The target was the ferrous iron transporter FeoA-like domain-containing protein from Thermofilaceae.

Target sequence: MALSNRIPLLFAKPGSRVKVISFEGGRGSMRRLFELGVVPGEELRVVFNNAGPIVVERSGTRIAIGRGLAARIIVEVIE

Starting antibody Fv, numbered sequentially along each chain: VH: EVQLQQSGTVLARPGTSVKMSCKASGYNFTKYSIHWVKQRPGQGLEWIGSIFPYYGYLNYKQKFKGKAKLTAVTSASTAYMEVNSLTNEDSAVYYCTRDDSSEDREYWGQGTLVTVSA VL: DIQMTQTTSSLSASLGDRVTIGCRASQDIGNDLNWYQQKPDGAVRLLIYYTDNLASGVPSRFSGSGSGTHFSLTISNLEQEDIGTYFCHQSYGLRTTFGSGTKLEIK

Co-folded model of the target and the binder:
């Protein structure tokens, strides 16, 4: 990870497995992400990523994340 | 064996552009980011930017936006960097490097020397 | 961008010495701090990642420590092959930064 494989969640493609690393945003964004269970260390599977919200799966539960918020979630691609 | 083979030395004139290559072998080219690093003679390492081919994600250090252009041709497993409007400040060795998925090893190209002179 | 400061630009030590190289970040970067070695011939390799993890093939006489904004690289039992320049590097977020480097010479 020294020269990282990190992207904004907004860029992740369906079928990708990613790990949440950090957030680019203020406390409000962090609170919303925490409430959704999207926290550093959490693994997500990208289900949909087209023109609308990004749909991810976290431990079998699907979560819709707006594109503005998804642009601020930094993930590492693990698959 | 993972290898990054960079193109040869370039002697260039001020105001022109140079496009250098980084040919990858031994792994799935699109699944890893390629990073580019600049080092002027006697100076430290400076990160330029990266390209993540599978995701089409480009990331540049601010000072290099508009100065450097990163592209990739997946069918040729080759990443490219073009540096425009060359000045003496662009004389450097340019490295490409691949991120290690396990974080315990990185692969570096041998570097491309660019010399800009009148 | 996050600035990485290595206040010592060069350092001389004797074979067998213990050497410590410091690095400071302009903001809290957690443990996303790495160390690189550049040999005199120009070859660059990763030594330490995520503050204190040894990269593949790196001798155990290298170690890292720190967190937040203050970090260090320690080389114990210095050997001739350790001549080179040592760079800290932050990988916090999407854009990374190298420190200015510390040149290590054997006297």
């Amino acid at each position: 990870m020294a020269l990282s494989n990190r992207i904004p969640l907004l860029f992740a493609k369906p079928g990708s497995r990613v790990k949440v690393i950090s957030f680019e945003g203020g406390r409000g964004s962090m609170r919303r992400l925490f409430e959704l269970g999207v926290v550093p260390g959490e693994e997500l599977r990208v289900v949909f990523n087209n023109a609308g919200p990004i749909v991810v799966e976290r431990s079998g539960t699907r979560i819709a994340i707006g594109r503005g918020l998804a642009a601020r979630i930094i993930v590492e691609v693990i698959e | 064996e993972v290898q990054l083979q960079q193109s040869g030395t370039v002697l260039a004139r001020p105001g022109t552009s140079v496009k250098m290559s980084c040919k990858a072998s031994g792994y799935n080219f699109t699944k890893y980011s390629i990073h580019w690093v600049k080092q002027r003679p006697g100076q430290g390492l400076e990160w330029i930017g990266s390209i993540f081919p599978y995701y089409g994600y480009l990331n540049y250090k601010q000072k290099f936006k508009g100065k450097a252009k990163l592209t990739a041709v997946t069918s040729a497993s080759t990443a490219y960097m073009e540096v425009n409007s060359l000045t003496n400040e662009d004389s450097a060795v340019y490295y490409c490097t691949r991120d290690d998925s396990s974080e315990d090893r990185e692969y570096w190209g041998q570097g491309t020397l660019v010399t800009v002179s009148a | 961008d996050i600035q990485m400061t290595q206040t010592t630009s060069s350092l001389s030590a004797s074979l067998g010495d213990r050497v410590t190289i410091g690095c400071r970040a302009s903001q809290d970067i957690g443990n996303d701090l790495n160390w690189y070695q550049q040999k005199p011939d120009g070859a660059v390799r990763l030594l330490i990642y995520y503050t204190d993890n040894l990269a593949s093939g790196v001798p155990s006489r290298f170690s890292g420590s720190g967190s937040g904004t203050h970090f260090s690289l320690t080389i114990s039992n210095l050997e001739q092959e350790d001549i080179g320049t040592y760079f800290c590097h932050q990988s916090y977020g999407l854009r990374t930064t190298f420190g200015s480097g510390t040149k290590l010479e054997i006297k």

All structures and changes in binding were computed, not measured.

The first design changed E to R at VH position 106, and was predicted to bind the target far worse than the starting Fv. In CDR-H3, E106 had rested against target L3 and hydrogen-bonded to its backbone. The variant could not be placed reliably on the target. Arginine reverses the charge and replaces a hydrogen-bond acceptor with a longer donor, so it probably could not hold that backbone in the same way.

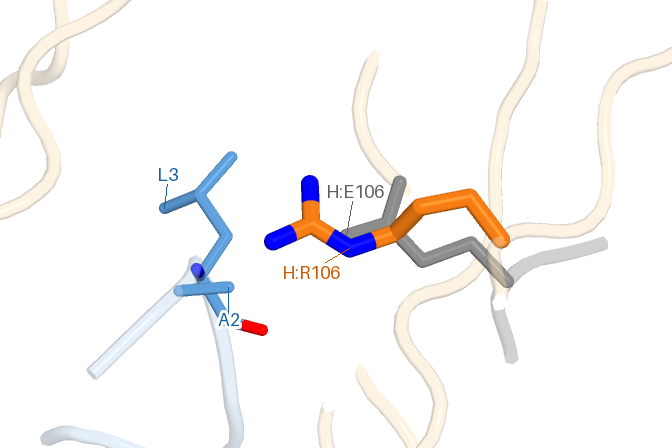
E to R at VH position 106 beside target A2 and L3, with the old side chain gray, the new one orange and target residues blue. Dashes in these pictures mark polar contacts in a single prediction; the discussion ignores those that don't recur across predictions.

Substituting S to P at VL position 91 left a much weaker predicted binder than the starting Fv. This CDR-L3 serine had touched target A2 and made a backbone hydrogen bond to target R6. No dependable binding orientation emerged with proline, whose ring restricts the backbone and removes its amide hydrogen, and may thus have distorted the loop.

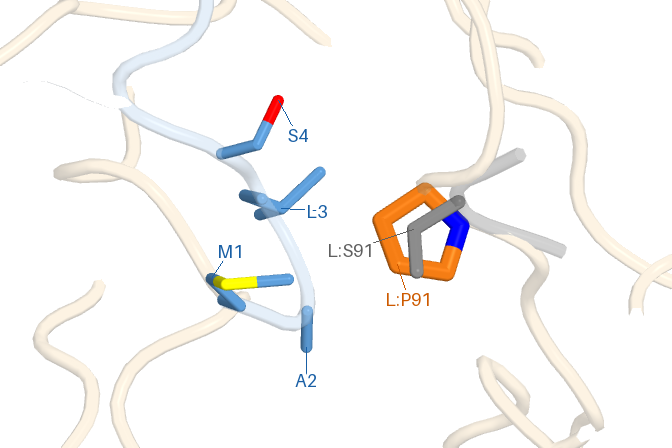
S to P at VL position 91, overlaid on the earlier pose, with target M1, A2, L3 and S4.

The next design, G to D at VH position 56, was a predicted improvement on the starting Fv. Both residues only grazed target F11 from CDR-H2, so the contacts did not explain the gain. Replacing a flexible glycine may have steadied the loop. With D56, this became the best design so far.

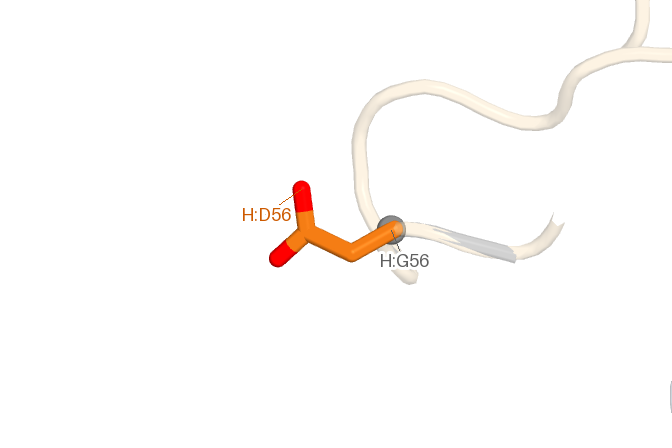
G to D at VH position 56, with no target residue near enough to be drawn.

With D to R at VH position 100 and N to M at VL position 34, predicted affinity fell sharply relative to the best design so far. VH D100 in CDR-H3 had only brushed target M1, whereas arginine hydrogen-bonded to target S4. VL position 34 in CDR-L1 kept its contact with target A2. Nearby, VH H35 lost its hydrogen bond to the target S4 backbone, and VH T97 and D99 lost contact with target L3 and M1, respectively. The new bond apparently did not repay these losses, although neither substitution could be blamed alone. Both were dropped.

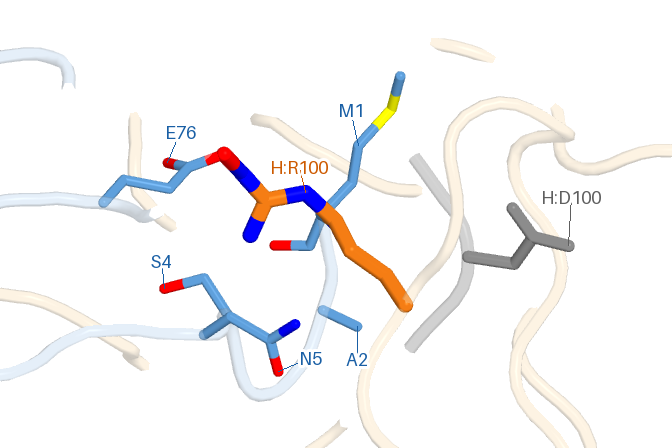
D to R at VH position 100, with target M1, A2, S4, N5 and E76.

The effect of Y to F at VL position 92 was to leave predicted binding about where it had been. Either ring made only glancing contact with target R6, suggesting that the hydroxyl of this CDR-L3 tyrosine contributed little. The substitution was not kept.

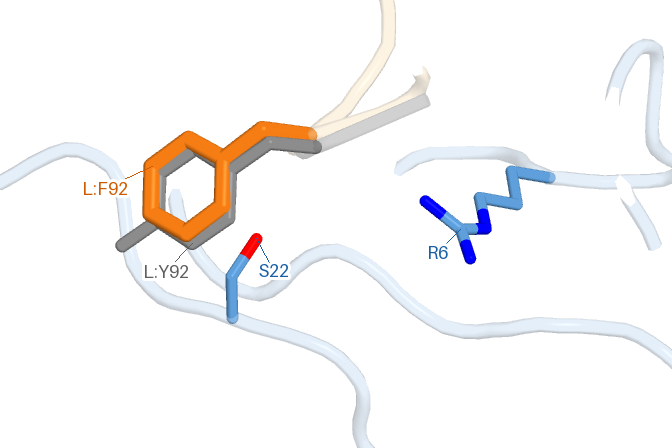
Y to F at VL position 92, with target R6 and S22.

With Y to F at VH position 54 and D to E at VH position 100, the Fv was expected to bind much less tightly. F54 in CDR-H2 preserved both the packing and the backbone hydrogen bond with target K13, and E100, like the aspartate, scarcely reached target M1. VH D99 gained a hydrogen bond to the target S4 backbone and no longer lay close to the like-charged target E76, while VH T97 lost contact with target L3. These mixed changes did not account for so large a decline. The pair was discarded.

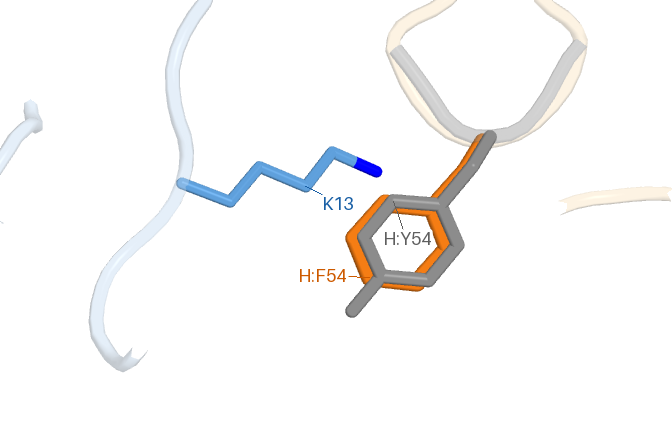
Y to F at VH position 54, with target K13.

The design carrying D to H at VH position 104 was predicted to bind the target better. This CDR-H3 position had only marginal contact with target M1 before and after. Removing a negative charge may have helped, but no new contact explained the result. H104 joined D56 in the best design so far.

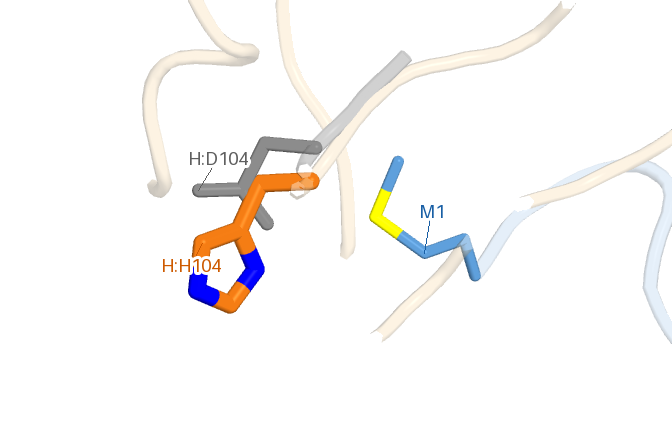
D to H at VH position 104, with target M1.

Together, F to Y at VH position 52 and D to L at VH position 99 left a weaker predicted binder. F52 in CDR-H2 had lain against target N5, I7 and V77; tyrosine added a hydrogen bond to N5 but lost V77. In CDR-H3, L99 removed the negative charge near target E76 and still touched target L3, but gave up a hydrogen bond to the target M1 backbone and packing with M1 and S4. VH S33 switched its hydrogen bonding from target N5 to S4, and VH H35 and Y55 lost their bonds to target S4 and S16. The losses seemingly outweighed the gains, and neither substitution was retained.

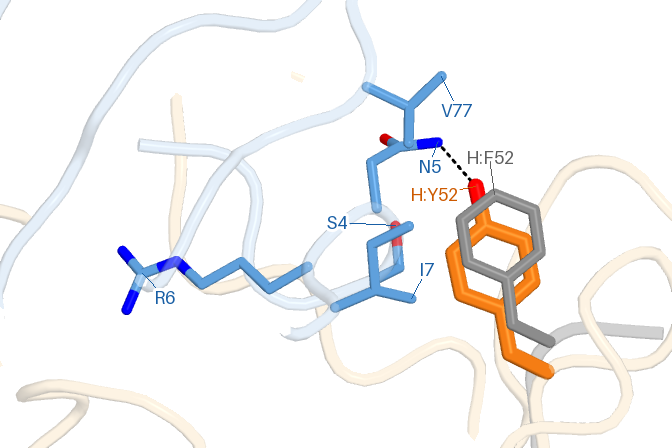
F to Y at VH position 52, with target S4, N5, R6, I7 and V77.

Pairing S to E at VH position 101 with S to D at VL position 91 gave a large predicted regression from the best design so far. VH S101 in CDR-H3 had contacted target M1, and VL S91 had engaged target A2 and R6. No trustworthy complex was obtained, and the pair was set aside. Along with the proline result, this suggested that VL position 91 suited a small, neutral serine, though the glutamate may also have contributed.

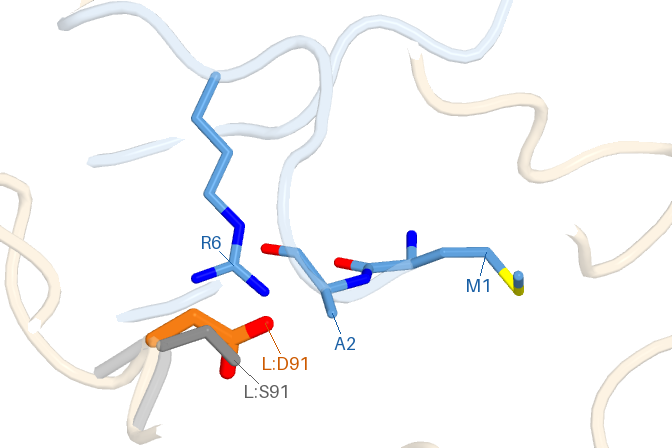
S to D at VL position 91, overlaid on the earlier pose, with target M1, A2 and R6.

For S to R at VH position 101, computed affinity roughly matched that of the best design so far. The longer side chain reached target I78 in place of M1, apparently trading one contact for another of similar value. The best design so far was unchanged.

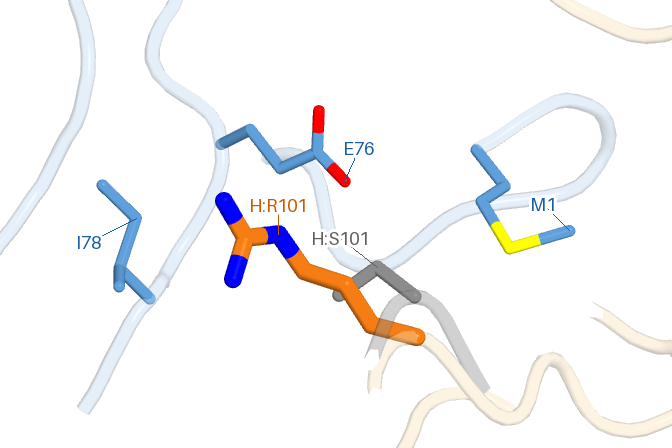
S to R at VH position 101, with target M1, E76 and I78.

The combined effect of Y to Q at VH position 55 and N to V at VL position 34 was to reduce predicted binding greatly. Y55 in CDR-H2 had nestled among target I7, A12, K13 and V77 while hydrogen-bonding to target S16, and VL N34 had touched target A2. The variant had no reliable placement and was dropped. Losing the broad aromatic ring was a plausible cause, but its effect could not be separated from that of the branched valine.

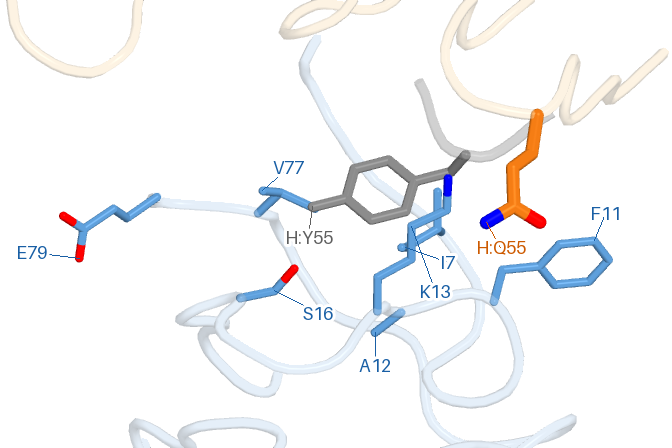
Y to Q at VH position 55, overlaid on the earlier pose, with target residues including I7, A12, K13, S16 and V77.

With S to R at VH position 101 and Y to L at VL position 92, the Fv was expected to bind more tightly. Here R101 lay against target M1, as serine had. VL L92 kept the faint contact with target R6 and also skimmed target I21 and S22. Because R101 alone had made little difference, the leucine appeared to matter, either by itself or together with the arginine, perhaps by fitting this edge of the site better than a flat ring. Both were carried forward.

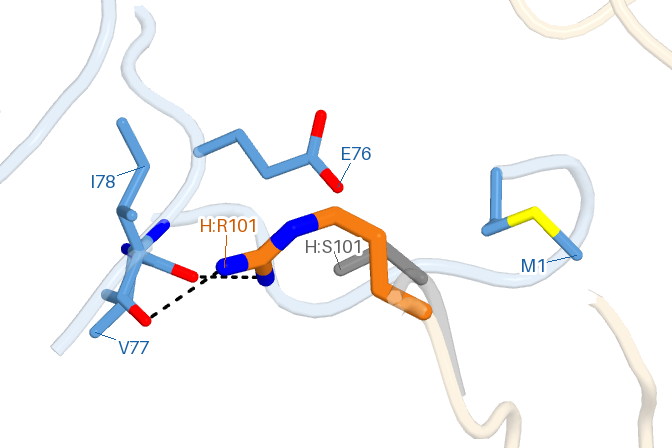
S to R at VH position 101, with target M1, E76, V77 and I78.

The design with S to A at VH position 33 and Y to G at VH position 55 was predicted to bind far worse. Position 33 in CDR-H1 lost its backbone hydrogen bond to target N5, and G55 kept none of the tyrosine's contacts. The Fv shifted on the target: VH H35 moved from target L3 and S4 to M1, and VH Y54 lost its bond to target K13. Removing the ring probably took away an anchor, although the alanine was not tested alone. Neither was kept.

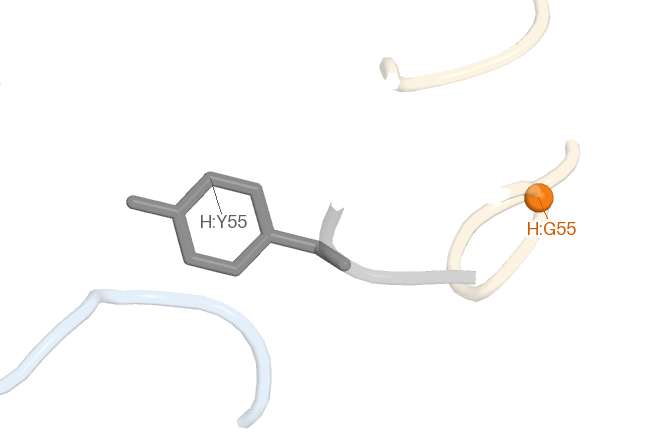
Y to G at VH position 55, with the earlier binder overlaid on the new pose and no target residue near enough to be drawn.

Changing Y to W at VH position 55 left a much weaker predicted binder. Tryptophan still contacted target I7, A12, K13 and V77, but touched target S16 without hydrogen-bonding to it, and VH W108 lost contact with target L3. An aromatic ring was evidently not enough; the site seemed to favor tyrosine's size and hydroxyl. Y55 stayed.

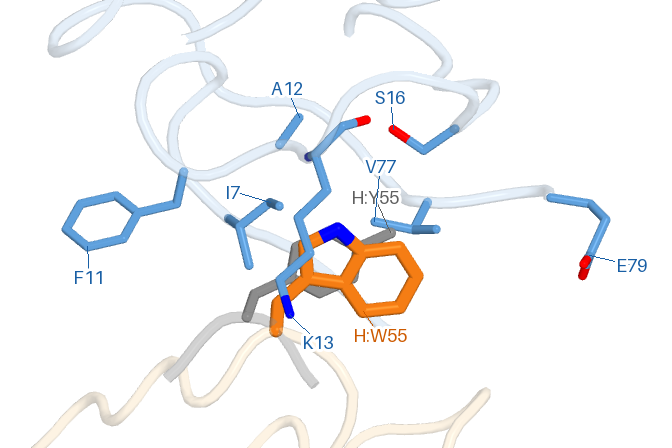
Y to W at VH position 55, with target residues including I7, A12, K13, S16 and V77.

Y to H at VH position 32 registered essentially no predicted change from the best design so far. In CDR-H1, histidine turned a slight contact with target N5 into a hydrogen bond, and VL L92 gained a backbone hydrogen bond to target S22. Such bonds may yield little when they merely replace bonds to water. The substitution was not adopted.

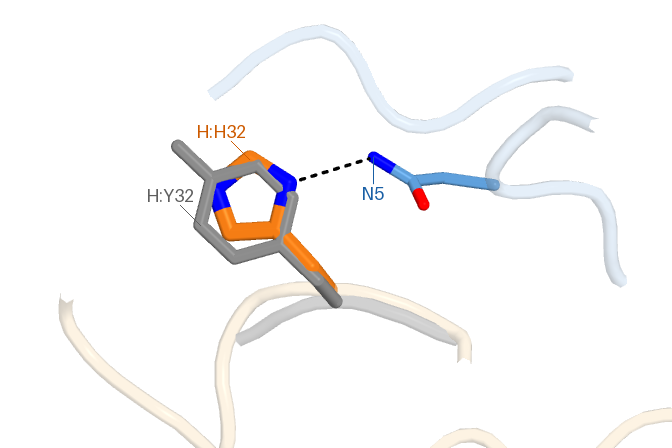
Y to H at VH position 32, with target N5.

For Y to H at VH position 57, modelled affinity was about equal to that of the best design so far. Histidine covered target I7, P8 and F11 as tyrosine had, suggesting that a smaller flat ring could serve at this CDR-H2 position. Y57 remained in place.

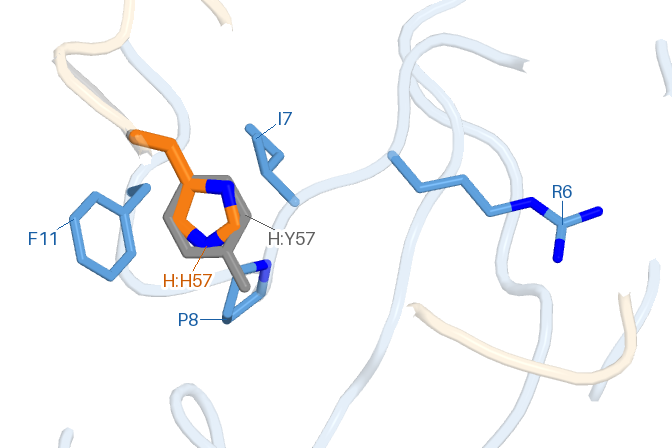
Y to H at VH position 57, with target R6, I7, P8 and F11.

The joint effect of Y to Q at VH position 57 and L to V at VL position 94 was to reduce predicted binding. Q57 still met target I7 and F11, and V94 in CDR-L3 still met target R6, I7 and I74, but both lost target P8. VL G93 also lost its backbone hydrogen bond to target R6, while VL L92 gained one to target S22. Uncovering the nonpolar proline from both sides was a likely cost, though each substitution's share was unknown. Both were discarded.

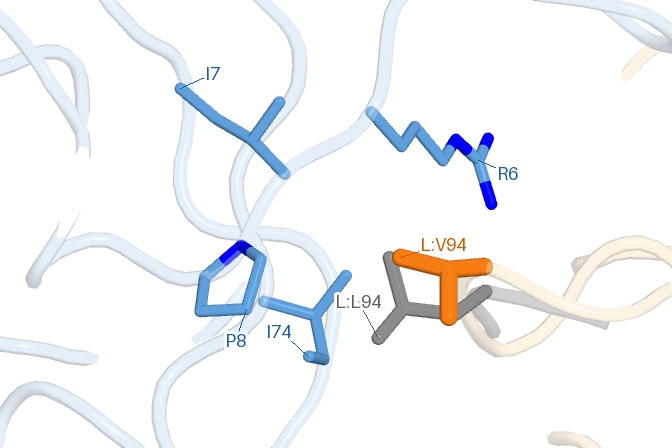
L to V at VL position 94, with target R6, I7, P8 and I74.

With G to R at VL position 30 and R to Q at VL position 95, the Fv was expected to bind more tightly. G30 in CDR-L1 had made no lasting contact, whereas arginine reached out to hydrogen-bond with the target I21 backbone. Position 95 in CDR-L3 had no persistent target contact in either form. VL L92 gained a backbone hydrogen bond to target S22, and VH R101 left target M1. Extending the interface along the target's I21 and S22 strand plausibly helped, but neither substitution was tested alone. Both were kept.

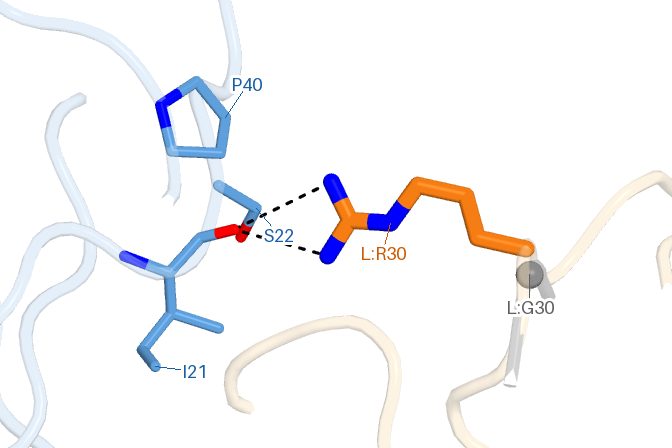
G to R at VL position 30, with target I21, S22 and P40.

This was the best design overall, carrying VH D56, R101 and H104 with VL R30, L92 and Q95. It was predicted to bind far better than the starting Fv, and its interface was modelled with confidence.

Final design: VH: EVQLQQSGTVLARPGTSVKMSCKASGYNFTKYSIHWVKQRPGQGLEWIGSIFPYYDYLNYKQKFKGKAKLTAVTSASTAYMEVNSLTNEDSAVYYCTRDDRSEHREYWGQGTLVTVSA VL: DIQMTQTTSSLSASLGDRVTIGCRASQDIRNDLNWYQQKPDGAVRLLIYYTDNLASGVPSRFSGSGSGTHFSLTISNLEQEDIGTYFCHQSLGLQTTFGSGTKLEIK

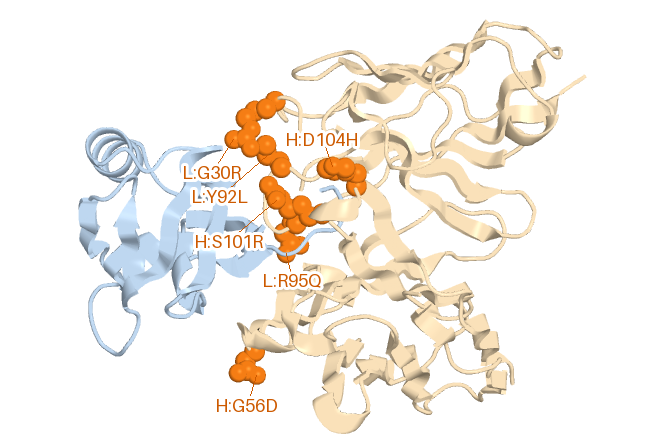
The whole final complex, with the target pale blue, the binder pale orange and side chains that differ from the start as orange spheres.

The predictions favored a binder that held the target's N-terminal segment closely. VH H35 and E106 hydrogen-bonded to its backbone, while VH D99 and W108 and VL N34, Y36, H89 and S91 surrounded target A2 and L3. These positions were best left alone, especially the acidic VH E106 and the small VL S91. Around target I7, P8 and V77, the predictions favored aromatic and aliphatic side chains: F at VH position 52, Y at VH position 55, a ring such as Y or H at VH position 57, and L at VL position 94.

Predicted gains came at the margins, with D at VH position 56, H at VH position 104, VL L92 alongside VH R101, and VL R30 alongside VL Q95. The changes to avoid were reversing the charge at VH position 106, placing proline at VL position 91, replacing VH Y55, and gaining a new hydrogen bond at the expense of established contacts.